# Designing a nanobody against the DinI-like protein of retron Ec67

The target is the DinI-like protein from Escherichia coli retron Ec67: MRIEIMIDKEQKISQSTLDALESELYRNLRPLYPKTVIRIRKGSSNGVELTGLQLDEERKQVMKIMQKVWEDDSWLH

The starting binder is a 118-residue nanobody: EVQLVESGGGLVQPGRSLTLSCAASGFSILFTKMGWYRQAPGKQRELVAAIYKREIEYADSVKGRFTISRDNAKNSIYLQMNSLRPEDTALYYCAAYSDSGSDTPDYWGQGTQVTVSS

This is the structural model for those sequences.
Amino acid sequence: MRIEIMIDKEQKISQSTLDALESELYRNLRPLYPKTVIRIRKGSSNGVELTGLQLDEERKQVMKIMQKVWEDDSWLH
Amino acid sequence: EVQLVESGGGLVQPGRSLTLSCAASGFSILFTKMGWYRQAPGKQRELVAAIYKREIEYADSVKGRFTISRDNAKNSIYLQMNSLRPEDTALYYCAAYSDSGSDTPDYWGQGTQVTVSS
């Protein structure tokens, strides 16, 4: 599974925060999807793209995990 | 291209409820501060509710009656409006912020009319 995350460059989110987000996503996703690869970039808008999943239920599960990680501030530094 | 499309407005009696919906396209709402604004005739557009992560803000005039929510799978936000009053009559806009720390949205929908009248 591959996750491409675009963060709007107008968002004032530090690189250390994005690095922590990446680490927390790996921690939550690799137990279920061991070959997970995540890329976070800054760009023109907020975006999420998932590739390498065959089932809609897998896509929904991954999106729910990402939402929980993003909304849970415990991983922020 | 960023698009926000509101729906669910209408004419309702005082004390009734409505649910507004906003479908977003061209960006993901997952990482985006989103909001609802309203504009009554002759008045300035005012914040009704905003949501970012688990942080939710409401205008004092709607606290306890309105609820903002998000469905990331549908890339949509909602406004549940309970105990509607005539003063809630306005054009309701969905909004998105390029910067979650800003008080000024960068993207707006066309609006959906809510009219509360006997």

Numbering runs sequentially along each chain, with no antibody scheme. All structures and binding effects here are inferred by computation, not measured.

The target site combines strand residues I5, I7, D8, G47 and V48, the S44–N46 loop, the E10–K12 stretch, and a helical face bearing M63, M66, Q67, W70 and E71. At the start, the binder's CDR1 lies across the strands and helix, CDR2 meets target W70 and E71, and CDR3 follows target E10–K12. Each round mutates the current lead, initially the starting nanobody, and is compared with it.

## CDR1 and its flanking loops

Round 1 tries F31Y and T32S. Binder F31 sits among target I5, I7, N46, V48 and W70, and binder T32 hydrogen-bonds to N46. With both applied, predicted binding is maintained, and the lead stays. The replacements keep those contacts, probably because the aromatic ring and the hydroxyl survive.

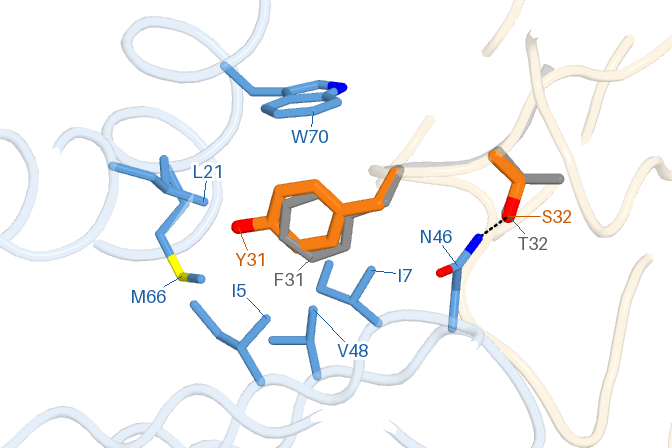
F31Y and T32S near target I5, I7, N46, V48 and W70, with old side chains gray, new ones orange and target residues blue. Here and below, any dashes link polar atoms that lie close in one sampled model; the discussion ignores those that don't recur across predictions.

Round 2 makes G101D and T104I in CDR3, where neither original residue has a steady target contact. The pair appears inconsequential for modelled binding and is dropped. D101 only grazes target K12 and I104 finds no partner, so both seem peripheral.

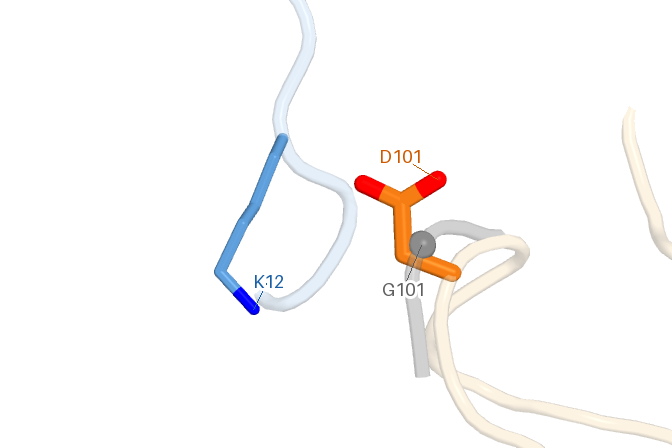
G101D beside target K12.

Round 3 pairs F27H with T32S. Binder F27 brushes target S45 and N46, the latter also being T32's partner. This variant is predicted to be affinity-preserving, and the lead is unchanged. H27 rests against target N46 and S32 keeps the hydrogen bond, but binder F31 loses its packing there, perhaps cancelling any gain.

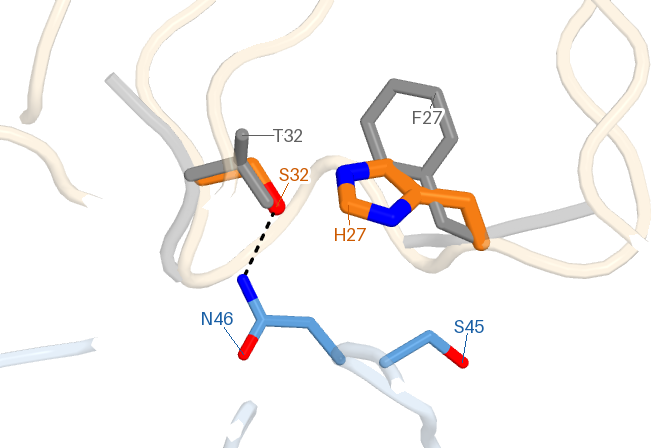
F27H and T32S beside target S45 and N46.

Round 4 combines F27T, R54K and I56L. F27 skims the target loop, R54 leans on target E71, and I56 has no steady partner. Following these mutations, the binder is expected to bind more tightly, and it becomes the current lead. The replacements behave much like their predecessors, while hydrogen bonds appear from binder G26's backbone to target S45 and from binder S98 to target D8. The benefit may be indirect, and no single mutation can claim it.

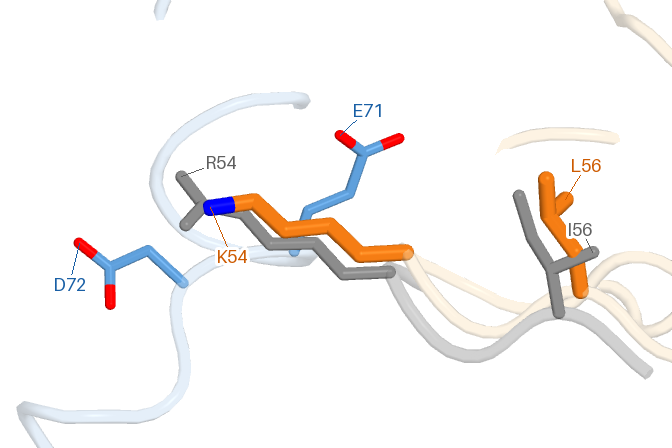
R54K and I56L with target E71 and D72.

Round 5 tests T27F and E55K. T27 grazes target N46, and E55 makes no steady contact. With these applied, predicted binding is probably reduced, so neither is kept. F27 touches the loop only lightly and K55 finds no partner. Backbone hydrogen bonds from binder G26 and S100 disappear, but others form, leaving the cause unclear.

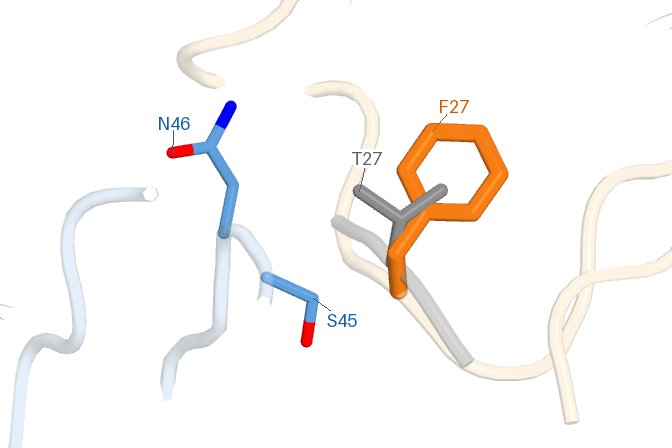
T27F beside target S45 and N46.

Round 6 makes F31S and K54Y. F31 occupies the largely hydrophobic patch between the target's strands and W70, while K54 touches target E71. The pair appears highly detrimental to predicted binding and is discarded. No reliable bound arrangement emerges. Serine is too small and polar to cover that patch, a plausible cause, though K54Y may contribute.

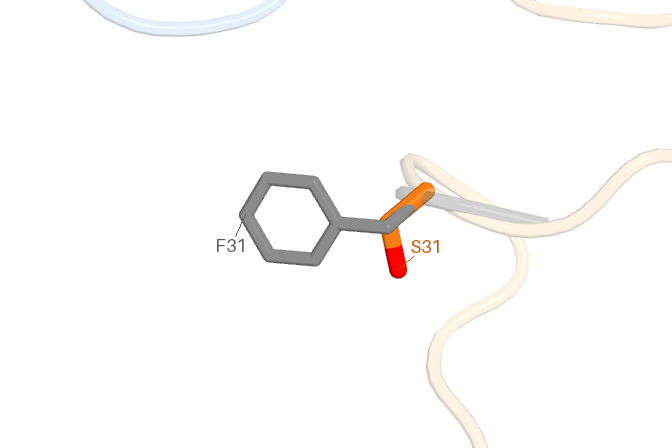
F31S, with the previous binder superimposed on the new pose.

## The target's D8–K12 stretch and neighboring loop

Round 7 introduces S28Q and S98R. S28 pairs backbone to backbone with target N46 and touches G47. S98 pairs likewise with target Q11, touches E10 and hydrogen-bonds to D8. The variant is computed to be affinity-enhancing and becomes the current lead.

Both backbone bonds persist, and Q28 adds packing against target N46. R98 forms a salt bridge with target D8, lies along D8 and E10, and reaches the backbone of S44. A long, positive side chain plausibly suits this acidic corner, although the two mutations are not separated here.

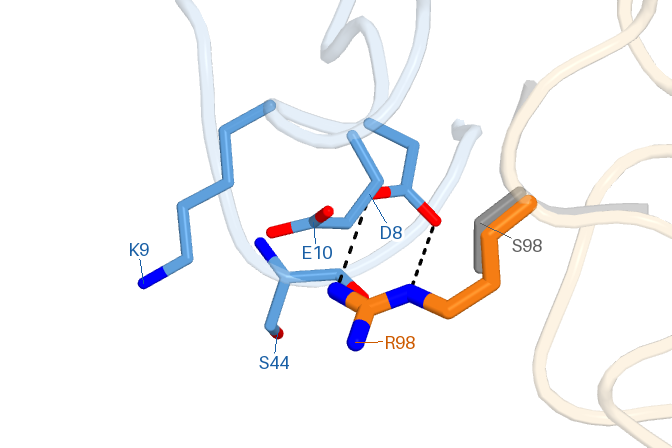
S98R among target D8, K9, E10 and S44.

Round 8 applies T27F, Q28S and K54R. The outgoing T27 and Q28 sit by target N46, and K54 by target E71. Following these reversions, the binder is predicted to bind about as tightly as the current lead, which stays. S28 keeps the backbone bond, and R54 gains a salt bridge to target D72 while binder D99 loses its own to target K12. This suggests that R98 matters more than Q28, and that T27 and K54 are not essential.

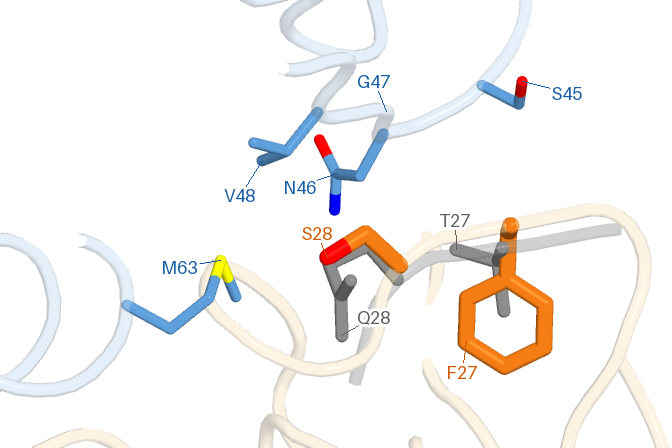
Q28S and T27F near target S45, N46, G47 and V48.

Round 9 tries E55K and D99N. E55 has no steady partner, whereas D99 forms the salt bridge with target K12. With both applied, modelled binding is maintained, and neither is adopted. N99 only brushes target E10–K12, and K55 grazes target D73. The bridge seems dispensable, unless another change compensates.

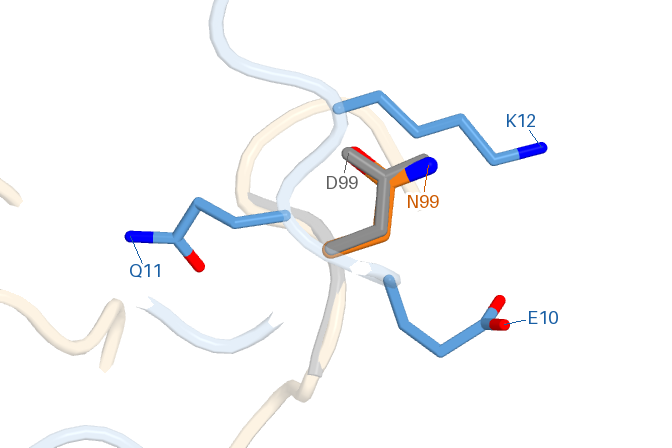
D99N beside target E10, Q11 and K12.

## Around target W70

Round 10 makes T27L and F31Y, changing a light contact with target N46 and the ring in the hydrophobic patch. The pair appears inconsequential for predicted binding, so the lead holds. L27 remains marginal, and Y31 packs against the same residues as F31. As in round 1, the patch seems to accept either ring.

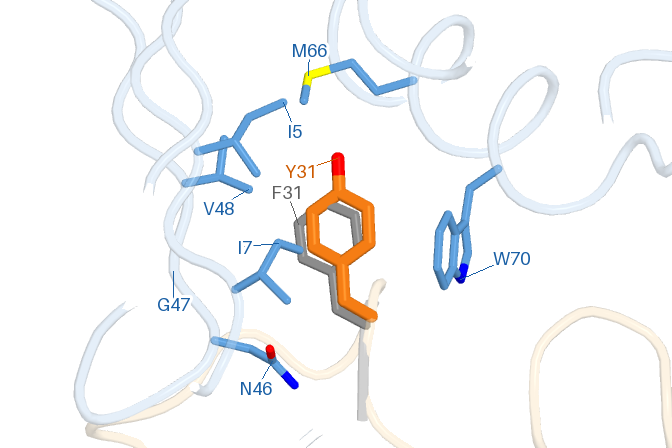
F31Y among target I5, I7, V48, M66 and W70.

Round 11 combines L30N and R98S. L30 lies against target Q67 and W70, and R98 engages target D8, E10, Q11 and S44. This variant is predicted to be sharply affinity-lowering and is dropped. Its placement is too uncertain to read contacts from. Removing a hydrophobic side chain and a salt bridge together may weaken both sides of the interface.

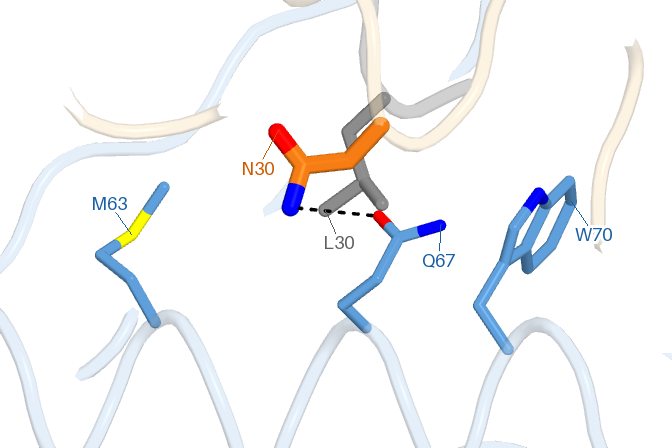
L30N with target M63, Q67 and W70.

Round 12 tests K53M and S100N. K53 rests on target W70 and E71, and S100's backbone hydrogen-bonds to target Q11. Following these mutations, the binder is expected to bind far less tightly, and the lead stays. M53 keeps target W70 but loses E71, while N100 bonds to target K12's backbone instead. Losing a positive charge beside the target's acidic E71–D73 stretch could be costly, but S100N may share the blame.

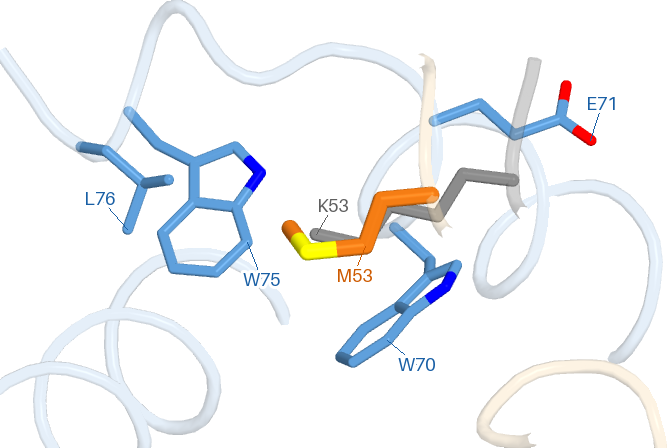
K53M near target W70, E71, W75 and L76.

Round 13 brings Q28V, F31Y and Y52M. Q28 contacts target N46 and G47, F31 fills the hydrophobic patch, and Y52 leans on target W70. With all three applied, predicted binding is greatly reduced, and none is kept. No dependable complex emerges. Since Y31 is tolerated in earlier rounds, suspicion falls on losing the ring at 52 or putting a branched valine at the backbone pairing.

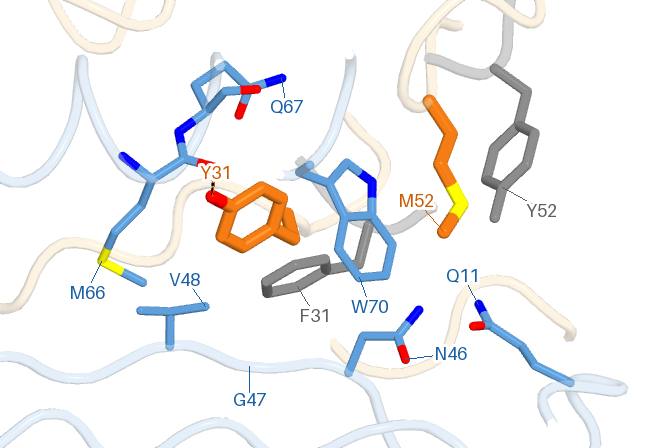
F31Y and Y52M with target Q11, N46, V48 and W70.

## Target Q11 and the edges of the site

Round 14 pairs E55K with S100P. E55 lacks a steady contact, and S100 has its backbone bond to target Q11. The pair appears slightly beneficial to predicted binding and gives the new current lead. P100 trades that bond for packing against Q11, while K55 still has no steady partner. Proline may stiffen CDR3 usefully. E55K accompanies no gain in rounds 5 and 9, which points toward proline without proving it.

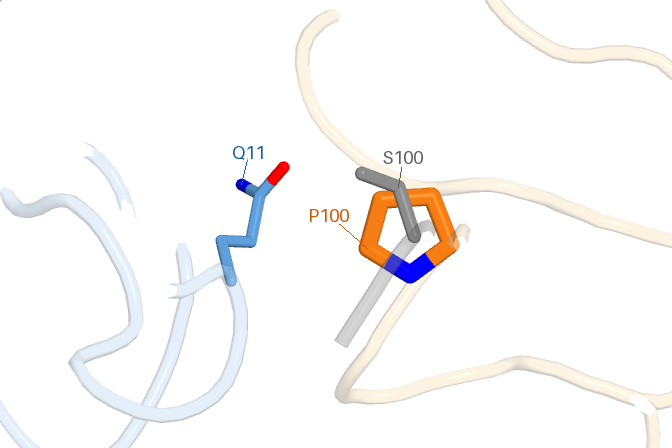
S100P beside target Q11.

Round 15 makes T27Y and P100S. T27 skims target N46, and P100 rests on target Q11. The variant is computed to be affinity-lowering and is set aside. Y27 hydrogen-bonds to target D8 and lies against D8, S45 and N46, but S100 has no steady contact and binder R98 loses its packing on D8. Tyrosine may compete with the arginine, or CDR3 may loosen without proline.

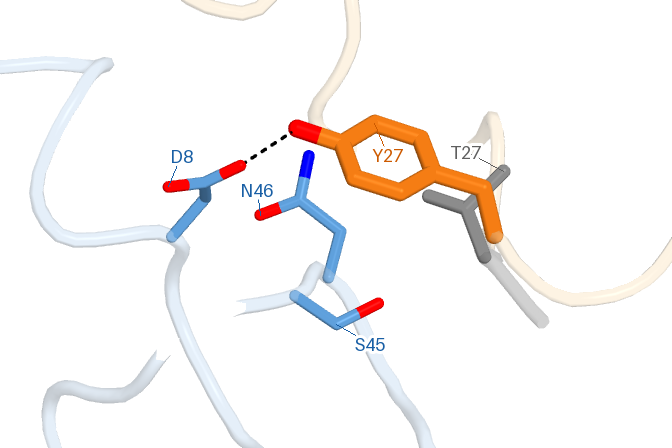
T27Y near target D8, S45 and N46.

Round 16 tries Q28F and R98S. Q28 pairs with target N46 and now touches G47 and V48, while R98 bridges to target D8. Following these mutations, the binder is predicted to bind less tightly, so the lead stands. F28 keeps its predecessor's contacts and adds target M63. S98 retains target E10 and Q11 but loses D8 and S44, which again suggests that the arginine side chain matters.

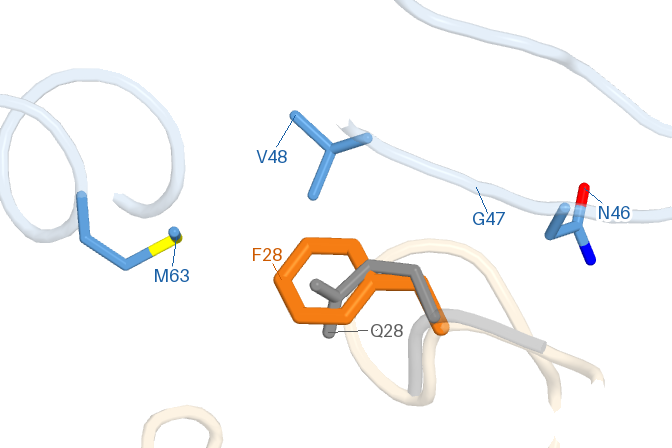
Q28F near target N46, G47, V48 and M63.

Round 17 combines Y52S and K54R. Y52 lies on target W70 and now hydrogen-bonds to Q11, while K54 touches target E71. With both applied, modelled binding is reduced, and neither is retained. S52 has no steady contact, and R54 shifts to a salt bridge with target D73. Because R54 is tolerated in round 8, the missing tyrosine is the likelier cause.

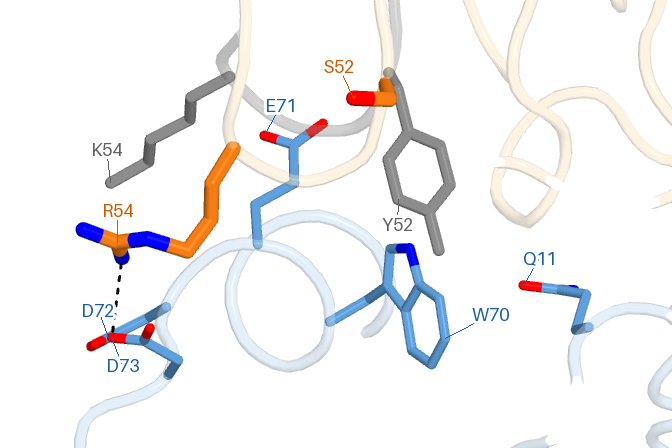
K54R and Y52S with target Q11, W70, E71 and D73.

## The whole interface

The best design is the round 14 lead, carrying F27T, S28Q, R54K, E55K, I56L, S98R and S100P. It is predicted to bind far better than the start, with a confidently modelled interface.

Its sequence is: EVQLVESGGGLVQPGRSLTLSCAASGTQILFTKMGWYRQAPGKQRELVAAIYKKKLEYADSVKGRFTISRDNAKNSIYLQMNSLRPEDTALYYCAAYRDPGSDTPDYWGQGTQVTVSS

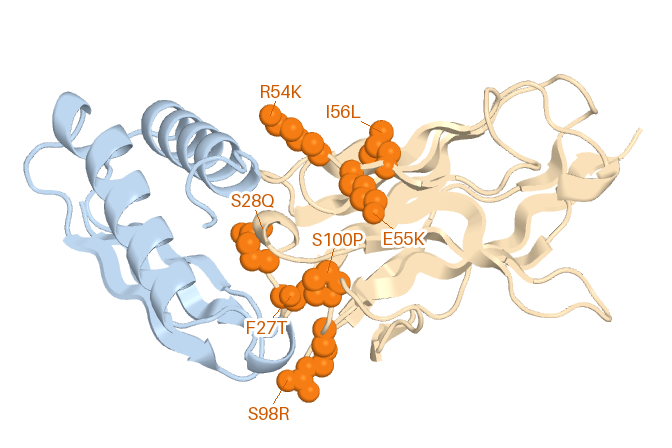
The final complex, with the target pale blue, the binder pale orange and side chains that differ from the start as orange spheres.

The predictions favor a hydrophobic center: phenylalanine or tyrosine at binder 31 against target I5, I7, V48 and W70, with binder L30 and Y52 also gathered around W70. They favor positive side chains on either side, namely binder R98 at target D8 and E10, and binder K53 beside target E71. Backbone pairing from binder 28 and 98 to target N46 and Q11 is worth preserving, and proline at binder 100 may add a little.

Binder positions 101 and 104 look permissive, 32 accepts serine or threonine, and 54 accepts lysine or arginine. Since the mutations come in groups, each individual preference is an inference. The predictions argue against small polar replacements at binder 30, 31 and 52, and against removing the charge at 53 or 98. Extra aromatic contacts at 27 or 28 do not rescue predicted binding in variants that give up P100 or R98.